# Recognizing a greasy ridge and a strand edge on a UspA domain

The UspA domain-containing protein from Campylobacterota poses two chemical problems at one site. Its helices expose nonpolar side chains that need a close-fitting cover, while a neighboring strand offers backbone groups that need hydrogen-bond partners. Here an 87-residue minibinder attempts both. All structures and binding effects below, however believable, come from computation and not from measurement.

Target sequence: MIEIYNDLQSNVLKFKLSGLITAEDYENTLIPAIKEKLKKHRKIRILYHVTKEFKSYQLKAVIDDAKAGLMFFNAWEKIAVVSDVEWIINGVKAFSFIIPAKVKVFSNNEIGNARKWLYQNNI

Starting binder: DQEEEIRKLLRQVILKFLEEILEENPGVNFDDITFSADGKPIAKSPSAKRAAYRFMQFMRFIADMVRYYIKNGKKEEAKEMLKELLQ

The binder's first helix lies across target I63, K67, L70, F97 and I98. A short binder strand and its flanking loops pair with the target backbone from K55 to L59, and the second helix reaches target L59, V62, I63, F95 and F97. Mutated residues always belong to the binder, and the partners they contact belong to the target. Each mutant is built from, and compared with, the best design so far.

## R11L/D31P/I33T/I62P

Binder R11 rests on target L70 and F73 and hydrogen-bonds to the L70 backbone. D31 and I33 make backbone bonds to target Q58 and L59, and I62 lies against F95. The mutant comes out behind in the prediction.

The binder docks differently: L11 meets target G69, L70 and I98, P31 bonds to W87, and T33 only grazes W87. Proline lacks a backbone NH, so distortion of the loop or second helix may explain the shift.

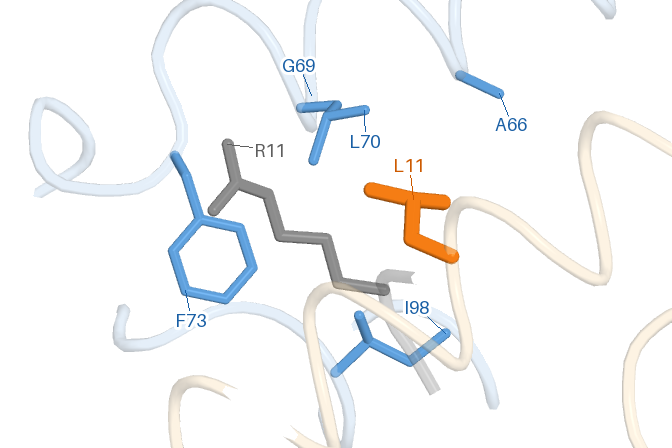
R11L near target L70, F73 and I98, with the old side chain gray, the new one orange and target residues blue. These views use one predicted model apiece and draw its polar contacts as dashes; the discussion ignores those that don't recur across predictions.

## I14K/L18M/L22Y/F55H

In the first helix, I14 contacts target L70 and F95, L18 covers I63 and K67, and L22 brushes that same pair. Second-helix F55 sits on target L59, V62 and I63. Predicted affinity falls sharply.

No reliable complex emerges, so the new contacts are unknown. Lysine and histidine plausibly bring too much polarity to a greasy surface.

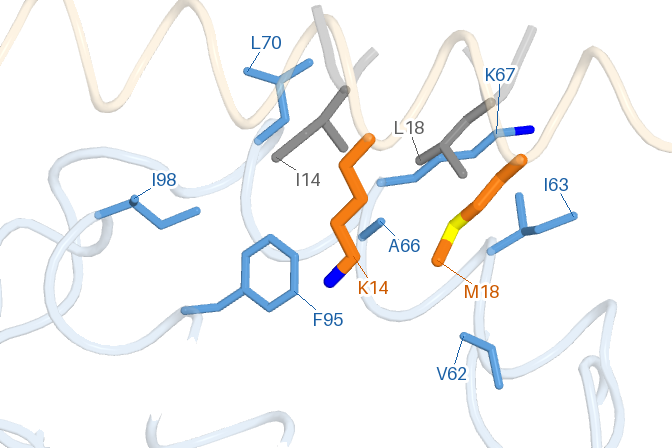
L18M and I14K beside target I63, K67, L70 and F95.

## F35I/A37G/V66R

Strand residue F35 pairs with target Y57 and leans on L59 and W87. Loop residue A37 touches target F54 and bonds to K55 and W87, while V66 meets F97. This mutant is less likely to bind, by the model.

Backbone pairing survives, but I35 loses target L59, and G37 loses F54 and W87. R66 reaches the target's K93 backbone, while contacts with F95 disappear. Thinner nonpolar packing probably outweighs the new hydrogen bond.

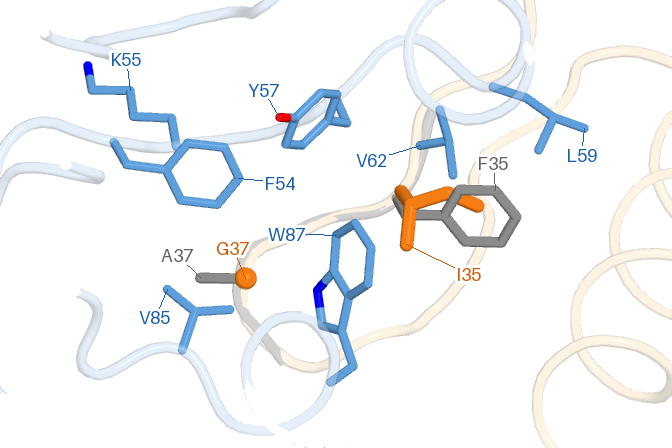
F35I and A37G with target F54, K55, Y57, L59 and W87.

## R7K/A51V/V66A/Y69T

R7 and V66 both touch target F97 from their respective helices, and R7 also bonds to its backbone. A51 and Y69, in the second helix, have no steady partner. Predicted affinity rises, and this becomes the best design so far.

K7, A66 and T69 all contact target F97, although the bond from position 7 is gone, and V51 grazes L59. Binder R11 gains packing and a backbone bond with target I98, and F30 reaches K60. Smaller side chains around F97 may let the helices settle better, but no single mutation can take the credit.

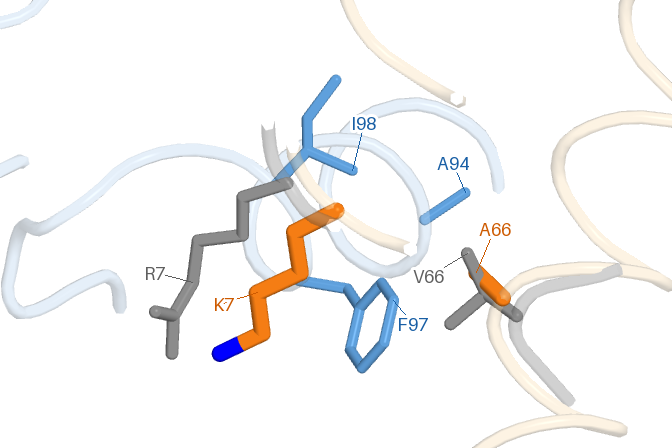
R7K and V66A around target A94, F97 and I98.

## K7V/F55Y/A63S

Binder K7 lies on target F97, F55 spans L59, V62 and I63, and A63 in the second helix skims A94. The result is inferior by the score.

V7 adds target I98, but binder R11 stops packing there and E3 leaves F97. Y55 no longer reaches target I63, and S63 remains marginal. Tyrosine's hydroxyl may be awkward to accommodate among these aliphatic side chains.

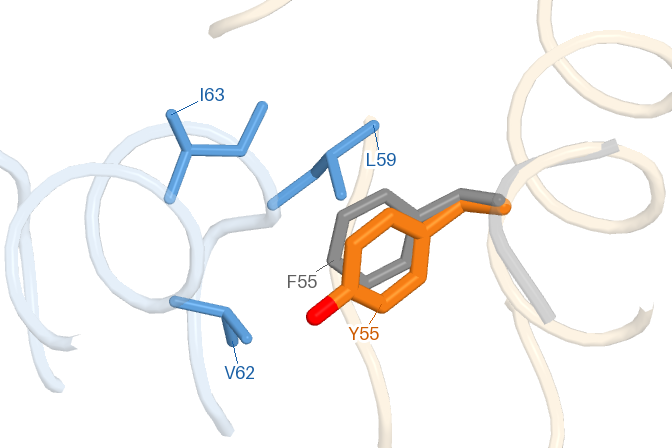
F55Y against target L59, V62 and I63.

## I33Y/S36Y/F55V/I70Y

I33 and F55 share target L59, with F55 extending to V62 and I63. Strand residue S36 bonds through its backbone to target W87, and second-helix I70 touches F97. The prediction puts this mutant far behind.

The tyrosines preserve the old contacts, and Y36 adds target S56, but V55 has no steady partner. Binder D31 also loses a salt bridge to target K60. The likeliest cause is that valine is too short to replace the phenyl ring.

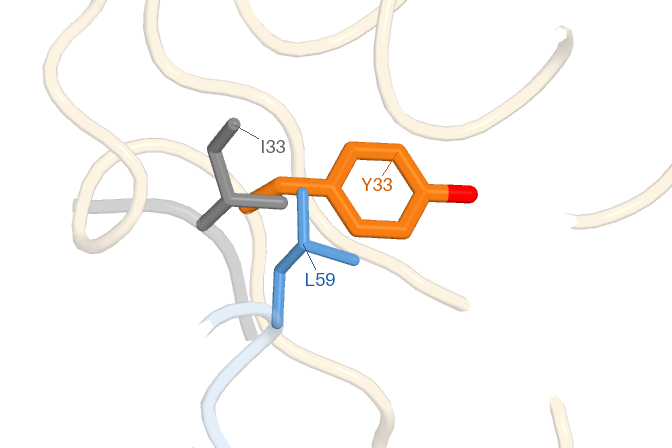
I33Y next to target L59.

## T34A/A37M/I62V

Strand residue T34 lies against target Y57 and Q58, and A37 touches F54 while bonding to K55 and W87. Binder I62 by now has no steady contact. The mutant comes out ahead in the prediction and is the new best design so far.

M37 keeps the backbone pairing with target K55 and packs against both F54 and K55, though its bond to W87 is absent. A34 and V62 touch the target only lightly. Methionine's flexible chain may cover the end of the strand better, but its effect is not isolated.

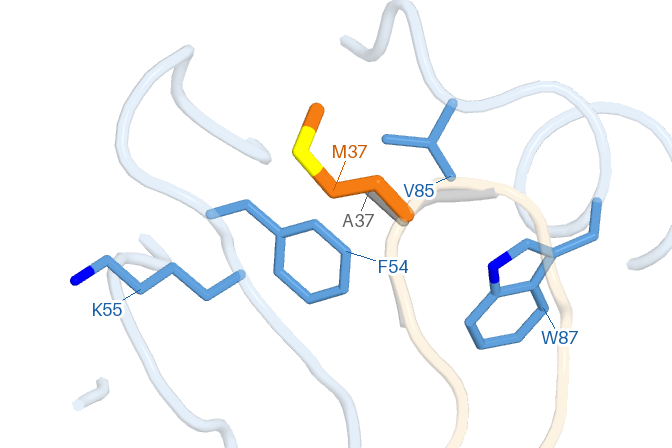
A37M among target F54, K55, V85 and W87.

## D31A/G39N/F55V

D31 bonds to target Q58 and forms a salt bridge with K60. G39, in the second strand, skims target W87, and F55 covers L59, V62 and I63. By the model, binding becomes much less likely.

N39 packs against target W87, but A31 cannot form the salt bridge and V55 retains only L59. Losing both a charge pair and nonpolar cover probably explains the drop.

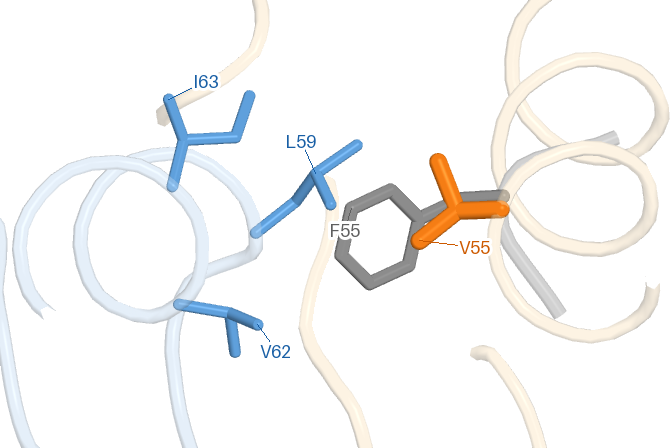
F55V facing target L59, V62 and I63.

## K7R/A34T/K44S/V62I

These mutations restore three starting residues and replace K44, a loop residue with no steady partner. K7 touches target F97, A34 skims S56 through L59, and V62 grazes A94. Predicted affinity falls.

R7 regains its bond to the target F97 backbone and T34 its packing on Y57 and Q58, while S44 and I62 contribute little contact. Binder R11 loses its bond to target I98. The contacts give no clear explanation, and having more of them does not guarantee a better prediction.

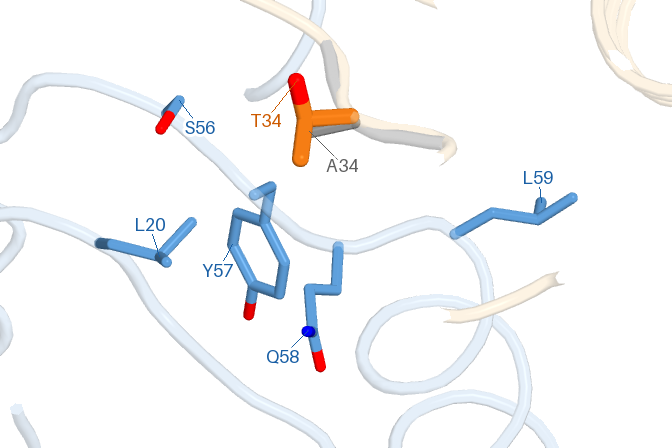
A34T beside target S56, Y57 and Q58.

## R11M/L22Q/I70K

R11 lies across target L70, F73 and I98 and bonds to the I98 backbone. L22 contacts target I63, while binder I70 has no steady partner. By the score, the mutant is inferior.

M11 keeps target L70 and F73 but loses I98, and Q22 and K70 make only glancing contact. Methionine mimics arginine's nonpolar stem, so the missing charged tip may matter.

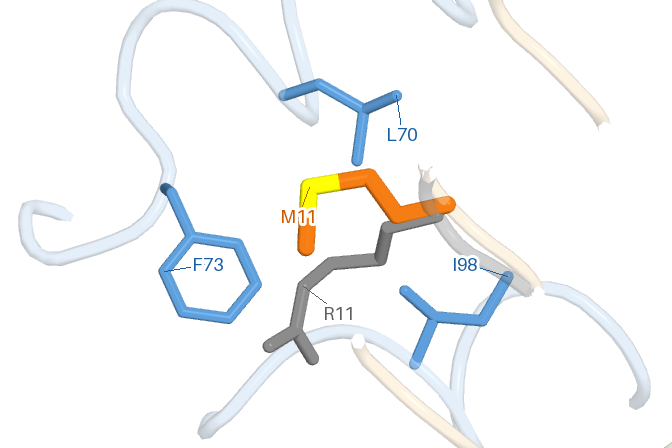
R11M with target L70, F73 and I98.

## R11V/L18F/F30W/F55V

R11 spans target L70, F73 and I98, and L18 covers I63 and K67. Loop residue F30 rests on target L59 and K60, and F55 on L59, V62 and I63. Predicted affinity falls steeply.

W30 keeps its partners, but V11 holds only target L70, F18 only I63 and V55 only L59. Larger rings apparently cannot make up for the reach lost with the valines.

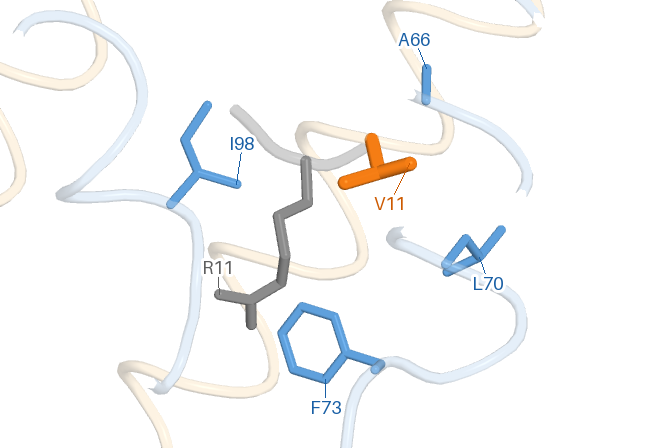
R11V near target A66, L70, F73 and I98.

## L22E/E24N/I33V

L22 touches target I63, its helix neighbor E24 has no steady partner, and I33 both packs and pairs with target L59. The mutant comes out about level in the prediction and is not carried forward.

E22 forms salt bridges with target K60 and K67, V33 preserves the L59 contacts, and N24 stays clear. Exposed salt bridges compete with water, so these may merely offset the lost packing.

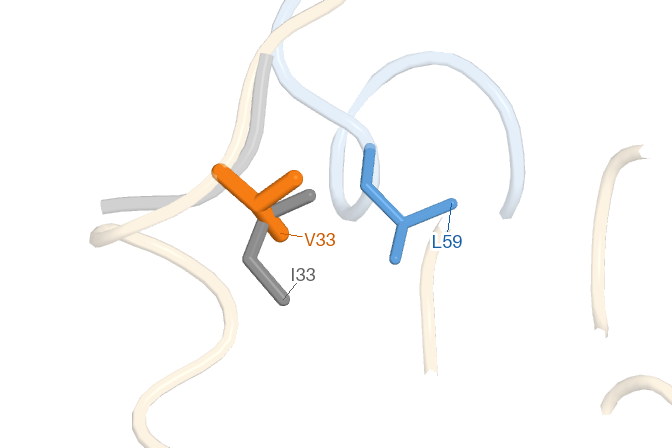
I33V against target L59.

## L18I/M37L/F55E

L18 covers target I63 and K67, M37 meets F54 and K55, and F55 spans L59, V62 and I63. The model rates this mutant less likely to bind.

I18 and L37 retain their partners, and L37 adds a backbone bond to target W87. E55 keeps only target L59, making a carboxylate on this nonpolar patch the main suspect.

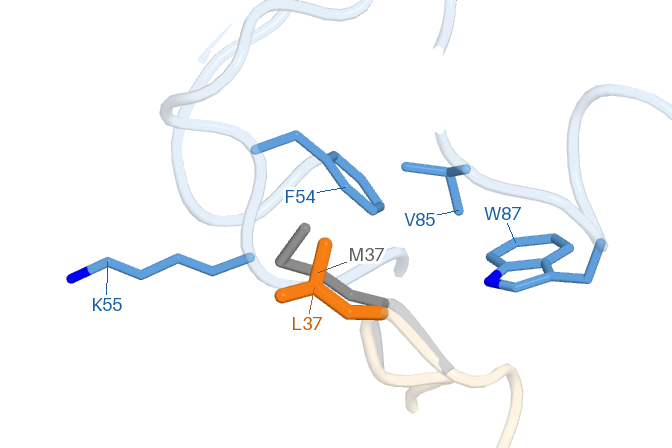
M37L among target F54, K55, V85 and W87.

## R11K/L15K/A34R

R11 contacts target L70, F73 and I98, L15 shares L70 from the next helical turn, and A34 skims the target strand. Predicted affinity is essentially unchanged, and the best design so far stays.

K11 keeps target L70 and F73 without I98, and K15 only brushes L70. R34 reaches target L20, S56 and Q58, and binder I14 regains F95. Unless these gains mask a loss, a long cationic residue at position 11 seems to matter more than the bond to I98.

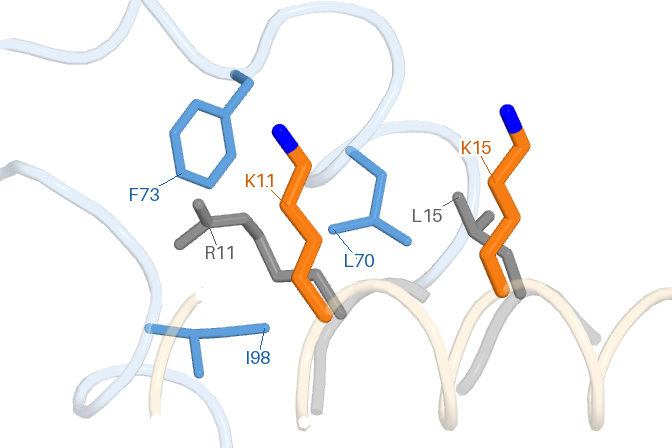
R11K and L15K beside target L70, F73 and I98.

## D31E/F35Y/D38L

D31 engages target Q58 and K60, F35 pairs with Y57 and packs against L59 and W87, and loop residue D38 grazes W87. The mutant is far inferior by the score.

The model finds no trustworthy binding arrangement. Even an added methylene or hydroxyl may disturb the strand pairing, although D38L could instead alter the adjoining turn.

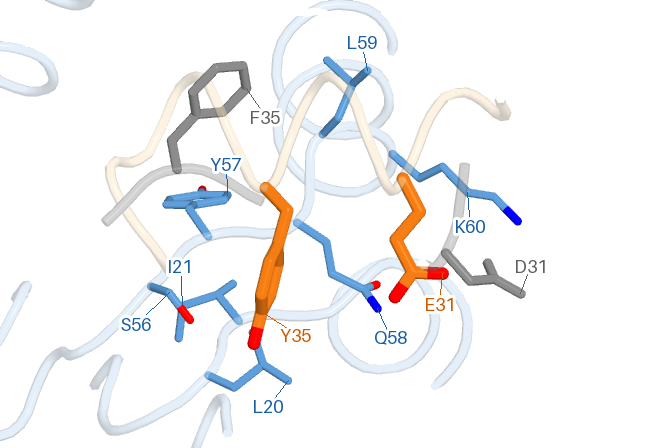
F35Y and D31E, overlaid on the earlier design's pose, near target Y57, Q58, L59 and K60.

## L18K/D31H/M59F

L18 covers target I63 and K67, and D31 engages Q58 and K60. Binder M59, in the second helix, has no steady contact. This mutant falls far behind in the prediction.

F59 gains target W87 and G91, but K18 loses K67 and H31 loses the salt bridge. Adding positive charge and removing negative charge near the target's lysines is probably unfavorable.

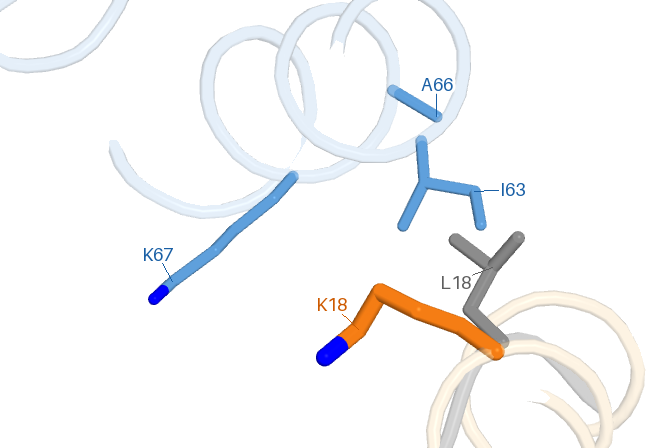
L18K facing target I63, A66 and K67.

## The resulting design: R7K/T34A/A37M/A51V/I62V/V66A/Y69T

The best design overall combines R7K/A51V/V66A/Y69T with T34A/A37M/I62V. Its modelled interface is confident, and it is far more likely to bind than the starting design, by the model.

Final binder: DQEEEIKKLLRQVILKFLEEILEENPGVNFDDIAFSMDGKPIAKSPSAKRVAYRFMQFMRFVADMARYTIKNGKKEEAKEMLKELLQ

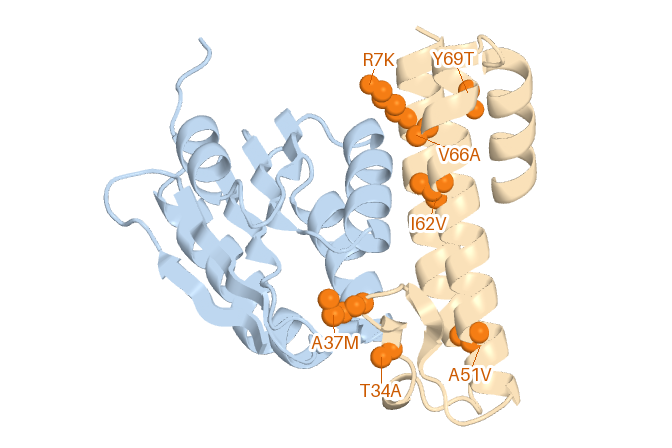
The whole final complex, with the target pale blue, the binder pale orange and side chains that differ from the start as orange spheres.

## What this target wants from a binder

Because mutations come in groups, preferences at single positions are inferences. The predictions favor nonpolar cover for target L59, V62 and I63, with phenylalanine at binder position 55 and leucine at 18. Every mutant that replaces either comes out behind.

Along the target strand, they favor backbone pairing through binder positions 33, 35 and 37. Isoleucine or valine suits 33, phenylalanine 35 and methionine 37, while aspartate at 31 complements target K60.

Target L70 and F73 appear to prefer arginine or lysine at binder position 11. Around target F97 and I98, the favored design has K7, L10 and a small residue at 66. Binder positions 22 and 34 seem more permissive.

The predictions argue against short or polar residues at binder position 55, uncharged ones at 11, lysine at 14 or 18, and proline in the contacting loop or second helix. They give little reason to trade existing nonpolar packing for extra polar contacts.